The starting design is a helical minibinder of 92 residues, with this sequence: GKKEIKKLKKVVKKYARKALDLIENGKATKKDYKKLLKEFEKELKKFPKIGKEILDSDDDSDSKRDLRQILLFTMALLSSHAGDKNPKLYFN

Its target is a DUF3168 domain-containing protein from unclassified Planctomycetota, possibly a single domain of it: MNLEQVIHQRWAASETLNALLPAEHVKTGRSFGDPLPYATLTRLKNRTVFRTNAGDALDEVTLRVNVWHDDYDAGRAITEQVKAAFDRSDFALSGGDRVVQMRRTDDSASQHDDGTWQFTIEFLLEIHLPSGT

Modelled complex:
Amino acid sequence: MNLEQVIHQRWAASETLNALLPAEHVKTGRSFGDPLPYATLTRLKNRTVFRTNAGDALDEVTLRVNVWHDDYDAGRAITEQVKAAFDRSDFALSGGDRVVQMRRTDDSASQHDDGTWQFTIEFLLEIHLPSGT
Amino acid sequence: GKKEIKKLKKVVKKYARKALDLIENGKATKKDYKKLLKEFEKELKKFPKIGKEILDSDDDSDSKRDLRQILLFTMALLSSHAGDKNPKLYFN
Repeated sequence: MNLEQVIHQRWAASETLNALLPAEHVKTGRSFGDPLPYATLTRLKNRTVFRTNAGDALDEVTLRVNVWHDDYDAGRAITEQVKAAFDRSDFALSGGDRVVQMRRTDDSASQHDDGTWQFTIEFLLEIHLPSGT
Repeated sequence: GKKEIKKLKKVVKKYARKALDLIENGKATKKDYKKLLKEFEKELKKFPKIGKEILDSDDDSDSKRDLRQILLFTMALLSSHAGDKNPKLYFN
């Protein structure tokens, strides 16, 4: 399963989103010293919700997207395009795995003491892991 | 409302059981899964508003979340075993 790689590829393929914040500025995990604006992808949880005796599984993944920007309106525009690109989407992963639903569950913004805005979007992904047949 | 949710839950559980029975049988064919998938989709179309609400709801009560997950898993199981490489999600 290559979830973050596929998210990155789909970000790059989303023309409007990529124009506002190119995928090359999207990092997996924490980022250090990146110039604004940038985004990070963090997998917060992964749990198996269902299994079958044949080996199919449904995994539930919580993915956090942070967008960091010094300008509120520009950061909000990027955030709206992240939601447009990914909310209520479904897509293939490697090995026959499939995101059967990616759904936004949270959307917030906060400003740090240095004036930097942090926009946080959380997604809940339901992922089918087929049995290998 | 709540009456529609109960009806949808009954349909979803029925087809989840049927899908599991096919998987546990070990002799089910791709055609069997295609037939069951088509039946499930037809039943789901009877619930356009409440089905969309369950899939799209920001309110993640335990009962709605459980129903959504069973619905998604049942569609995924049937679609995968039916050989559908690009299944349309539910009410998309």

All structures and effects on binding described here are computed predictions, not measurements.

The binder lays helix 4 across the target's strands. Its Q69, I70, L72, F73, A76 and L77 cover a surface that includes target F50, T52, L58 and H128. Helix 3 and the following loop hydrogen bond through the backbone to target Q101 and R103, while binder D56, D58 and D60 form salt bridges with target R88, R104 and R103, respectively. Helix 1 and the C-terminal loop add smaller contacts. Below, residues belong to the binder unless marked as the target's.

We begin with D to Q at position 60, R to L at position 65 and F to E at position 73, a mutant computed to be strongly unfavorable. Originally, D60 pairs with target R103, R65 lies near target R47, and F73 rests against target F50, L58 and their neighbors. The mutant cannot be placed reliably. A carboxylate on that largely nonpolar patch is a plausible cause, but the substitutions cannot be separated.

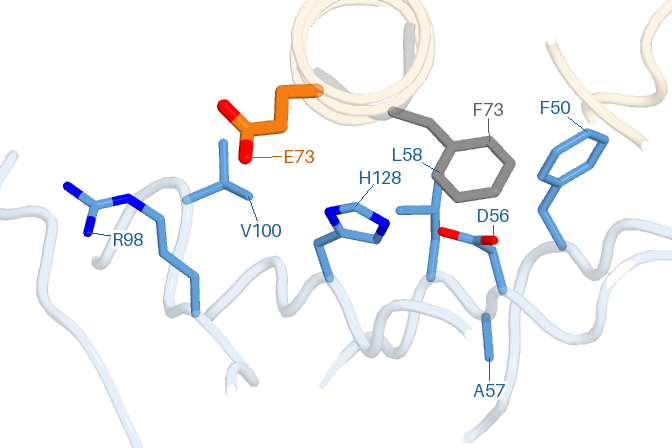
F to E at position 73, with the old side chain gray, the new one orange, and target residues including F50, L58 and H128 blue. Only one of the repeated predictions is pictured each time, with dashes for its possible hydrogen bonds; the text follows the consensus of the predictions, so the two can differ.

On its own, F to M at position 73 is computed to be unfavorable. Methionine is hydrophobic too, yet no dependable binding mode emerges. This suggests that the patch around target F50 and L58 needs the breadth and rigidity of the ring.

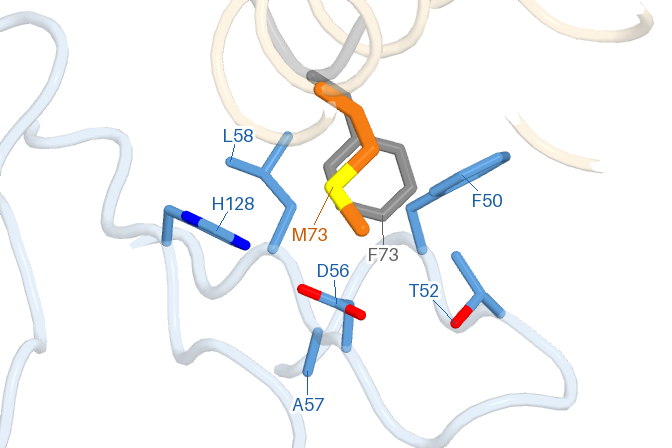
F to M at position 73, beside target F50, T52, L58 and H128.

Combining L to A at position 20 with S to N at position 80 is computed to be neutral. In helix 1, alanine gives up leucine's contact with target T52, as does L77, but I23 now reaches that residue. In helix 4, asparagine rests against target H128, which serine only grazed. These small changes may offset each other.

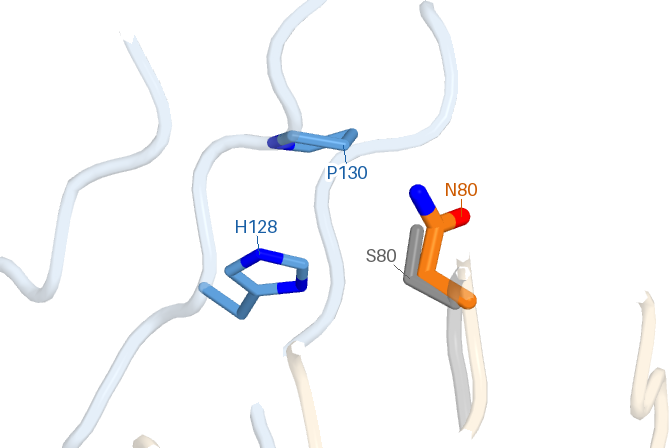
S to N at position 80, near target H128 and P130.

The next mutant carries I to E at position 23, D to Y at position 60 and A to L at position 76, and predicted binding stays about level. E23 hydrogen bonds to target T52, and L76 extends to target V100. Y60 trades the salt bridge to target R103 for packing against target T105, and the backbone bond from L55 to target Q101 disappears. New contacts need not bring a net gain.

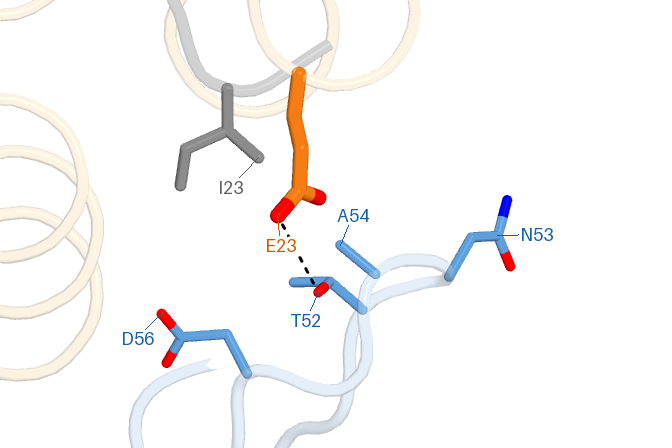
I to E at position 23, with target T52, N53, A54 and D56.

Together, E to D at position 24, R to F at position 68 and F to V at position 73 are computed to be very unfavorable. E24 only brushed target N53, and R68 sat near the like charge of target R103. The new contacts are uncertain, but valine is probably too small to cover the surface that F73 occupied.

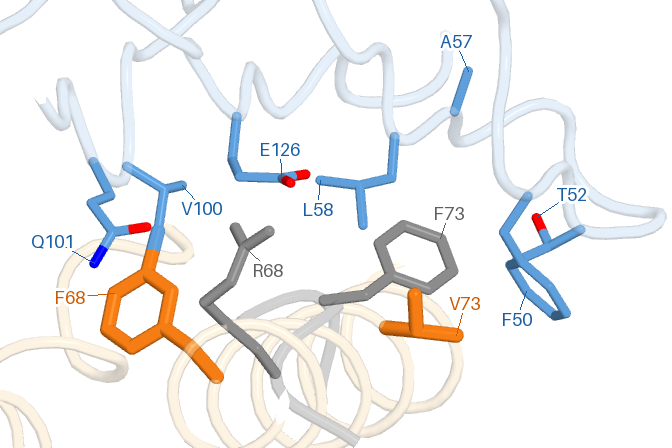
F to V at position 73 and R to F at position 68, among target F50, L58, Q101 and E126.

With L to I at position 55, the computed effect is negligible. This helix 3 residue hydrogen bonds to target Q101 through its backbone. Isoleucine keeps the bond, which presumably explains the tolerance.

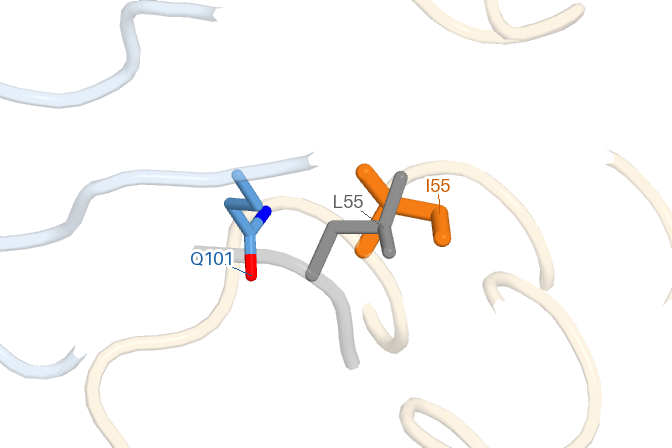
L to I at position 55, next to target Q101.

In the C-terminal loop, L to I at position 89 is computed to be neutral. Leucine leans on target V100, whereas isoleucine finds no lasting partner, so that contact appears to contribute little.

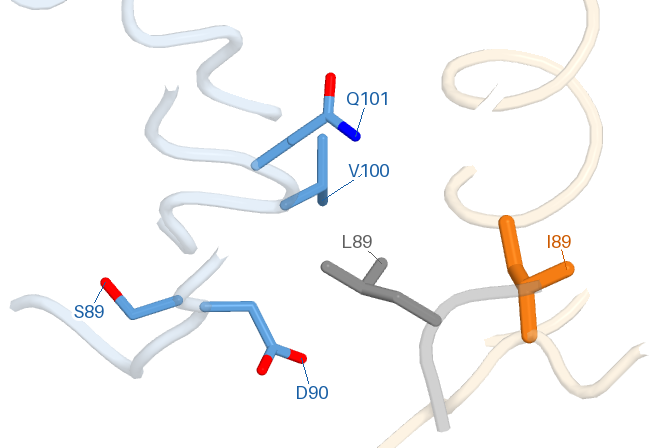
L to I at position 89, with target S89, D90, V100 and Q101.

Changing N to S at position 86 leaves predicted binding much as it was. The asparagine's faint contact with target R98 goes, along with the packing of P87 against it. The loop seems able to loosen here at little cost.

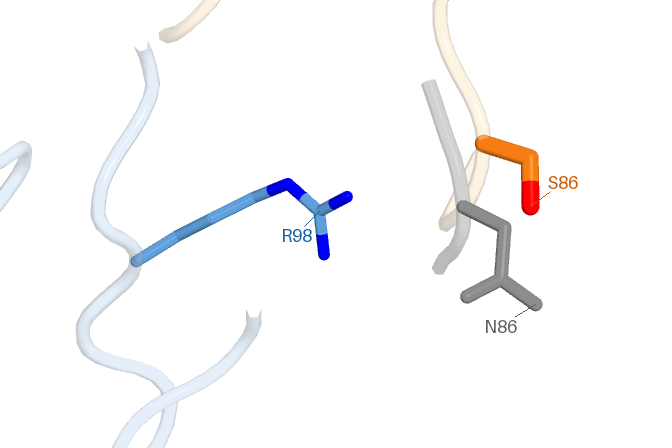
N to S at position 86, near target R98.

For I to W at position 23, D to E at position 58 and R to S at position 68, the computed effect is sharply unfavorable. Beforehand, I23 skims target T52 and A54, D58 pairs with target R104, and R68 lies near target R103. Tryptophan may be too bulky where glutamate fitted, but without a trustworthy model of the complex the cause remains open.

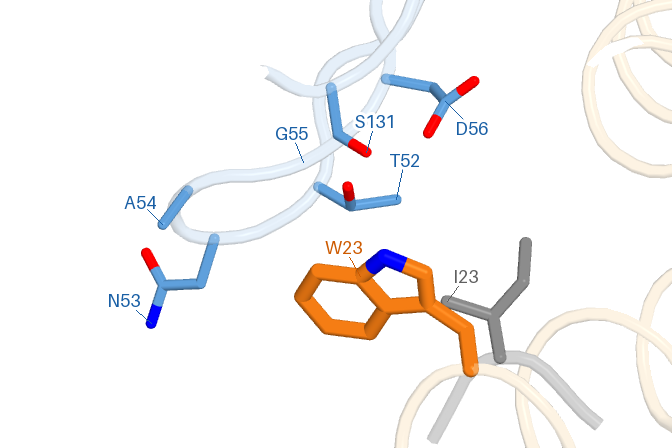
I to W at position 23, beside target T52, N53, A54 and S131.

A mutant with D to S at position 60 and F to N at position 73 is computed to be highly unfavorable, and its placement is uncertain. It removes both the charge facing target R103 and the ring against target F50. Since an earlier mutant lost that salt bridge without net harm, the small, polar N73 is the likelier cause.

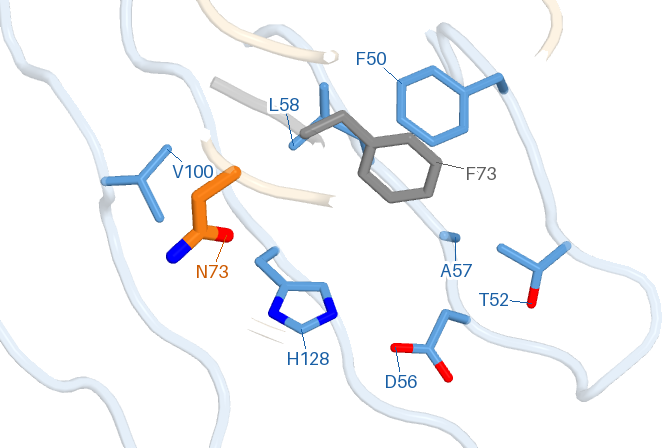
F to N at position 73, among target F50, T52, L58 and H128.

Pairing L to A at position 72 with N to D at position 86 is computed to be unfavorable. L72 in helix 4 lay against target Q101 and E126, while N86 hardly reached target R98. The mutant has no well-defined binding mode. Lost packing at position 72 is a reasonable guess, although the new charge could also matter.

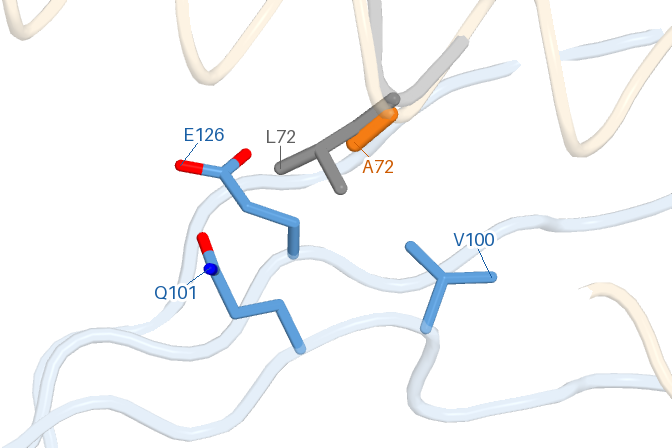
L to A at position 72, with target V100, Q101 and E126.

Substituting L to F at position 20 makes no appreciable difference to predicted binding. The ring meets target T52 as leucine did, while E24 gains contact with target N53 and L77 leaves target T52. Position 20 apparently accepts both small and large side chains.

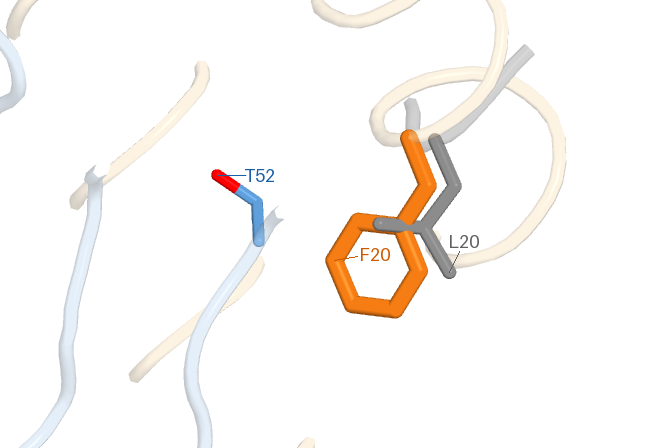
L to F at position 20, next to target T52.

The combination of L to V at position 72 and L to G at position 89 is computed to be neutral. Valine still touches target E126, though not target Q101, and glycine lets go of target V100. Valine may preserve enough packing where alanine does not. The starting design remains the best design so far.

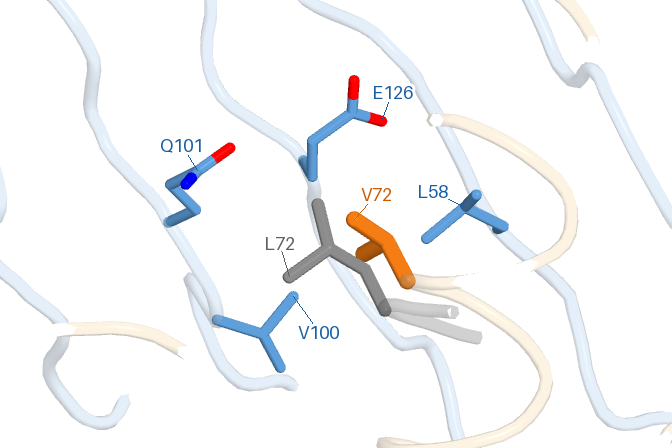
L to V at position 72, with target L58, V100, Q101 and E126.

Now take D to F at position 56 with Q to R at position 69, a mutant computed to be strongly favorable. F56 gives up the salt bridge to target R88 but still lies against it, as aromatic rings often do with arginine. R69 keeps glutamine's packing on target V49 and F50 and turns a hydrogen bond with target E60 into a salt bridge. It also approaches the like charge of target R47, which R65 no longer does. Either substitution could supply the gain, and both are carried forward in the best design so far.

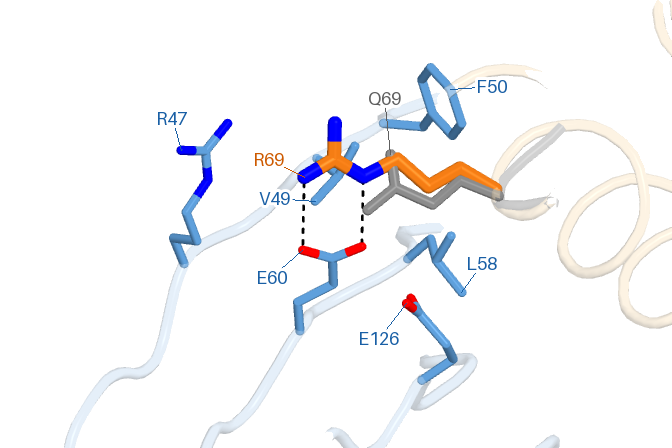
Q to R at position 69, among target R47, V49, F50 and E60.

On this background, R to E at position 68, F to I at position 73 and N to T at position 92 are computed to be severely unfavorable. Glutamate might be expected to suit nearby target R103, but no reliable complex is available to show it. Isoleucine probably fails to replace the ring, and the hydrogen bond from N92 to target D90 may be lost as well.

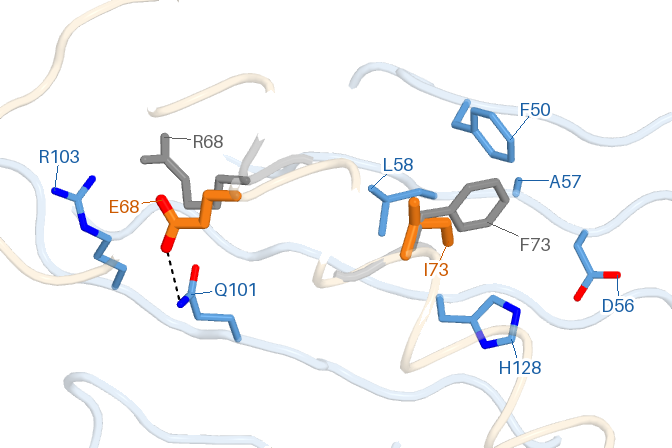
F to I at position 73 and R to E at position 68, with target F50, L58, R103 and H128.

The single substitution A to Y at position 16 is computed to be strongly unfavorable. This helix 1 alanine has no persistent target contact, and the mutant's position on the target is unresolved, so contacts do not explain the result. Tyrosine may disturb the packing of the binder's own helices.

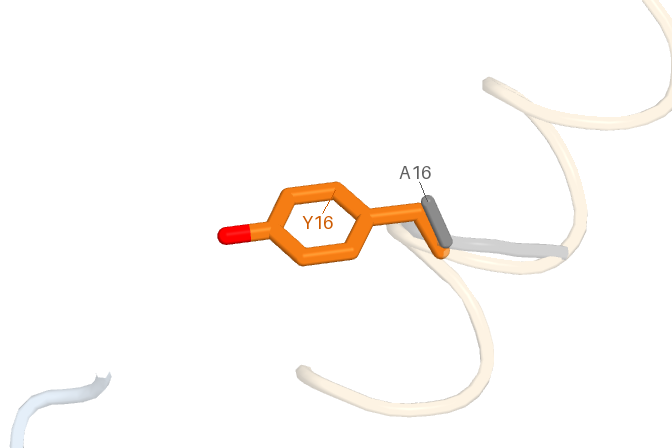
A to Y at position 16, overlaid on the earlier design's pose, with no target residue near enough to draw.

With E to K at position 24, D to E at position 58 and N to D at position 92, predicted binding is essentially unchanged. E58 maintains the salt bridge to target R104, suggesting that either acid serves. The light touch on target N53 and the hydrogen bond to target D90 both vanish and seem dispensable. These substitutions are not kept.

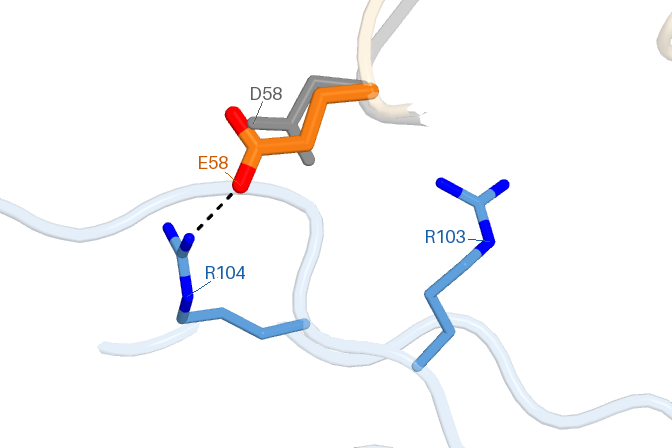
D to E at position 58, beside target R103 and R104.

In helix 4, H to Y at position 81 is computed to be favorable. Histidine already hydrogen bonds to target D56, and tyrosine does so while also packing against it. The larger ring probably fits this edge better, even though F73 loses touch with target H128. This mutant becomes the best design so far.

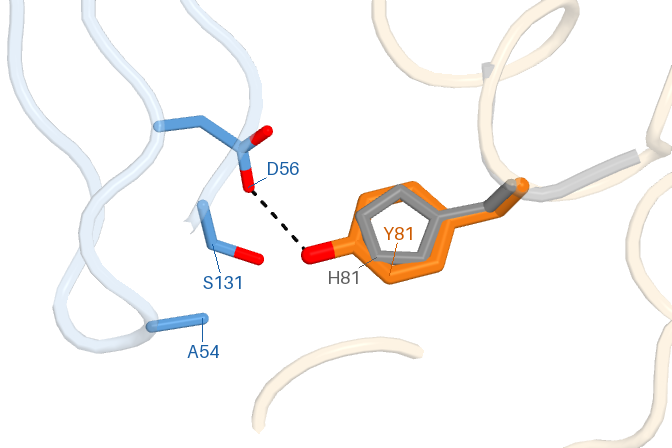
H to Y at position 81, with target A54, D56 and S131.

Adding D to L at position 66, S to H at position 80 and P to L at position 87 has a favorable computed effect, and all three are kept. L66 reaches target F50, where aspartate made no stable contact. H80 settles against target H128 and P130, which serine only skimmed. L87 retains proline's contact with target R98 and adds target D90 and V100. Broader packing likely explains the gain, though no one substitution can take the credit.

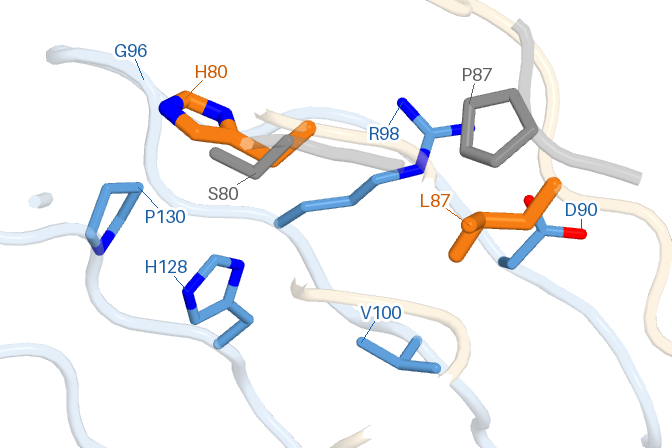
P to L at position 87 and S to H at position 80, among target D90, R98, V100, H128 and P130.

This mutant is the best design overall and is computed to be far more favorable than the start. It carries F56, L66, R69, H80, Y81 and L87, and its interface is predicted with confidence. Its sequence is: GKKEIKKLKKVVKKYARKALDLIENGKATKKDYKKLLKEFEKELKKFPKIGKEILFSDDDSDSKRLLRRILLFTMALLSHYAGDKNLKLYFN

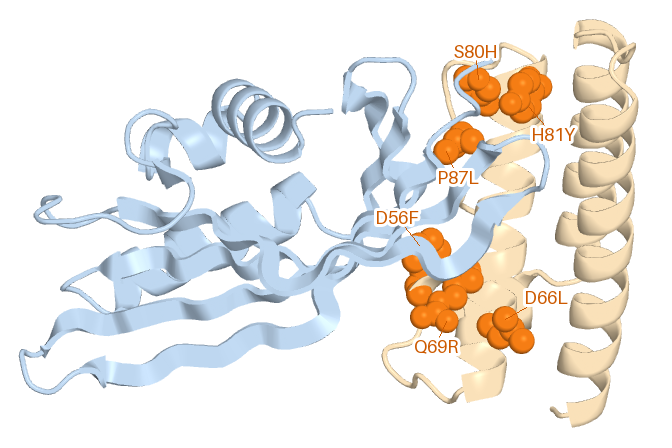
The whole final complex, with the target pale blue, the binder pale orange, and side chains that differ from the start as orange spheres.

For this target, the predictions favor a helix laid across the strands, with phenylalanine at position 73 on the patch around target F50 and L58. Beside it, they favor leucine or valine at position 72. Arginine at position 69, paired with target E60, is favored together with phenylalanine at position 56 against target R88. Around this center, the preference is for tyrosine at position 81 against target D56 and, as a group, leucines at positions 66 and 87 with histidine at position 80. Acids at positions 58 and 60 complement the target's arginines, though the latter seems replaceable, and positions 20 and 89 tolerate variety.

The predictions argue most clearly against replacing F73, since every mutant that does so fares worse, and against a bulky residue at position 16. Alanine at position 72 and tryptophan at position 23 also deserve caution, although each appears only alongside other substitutions.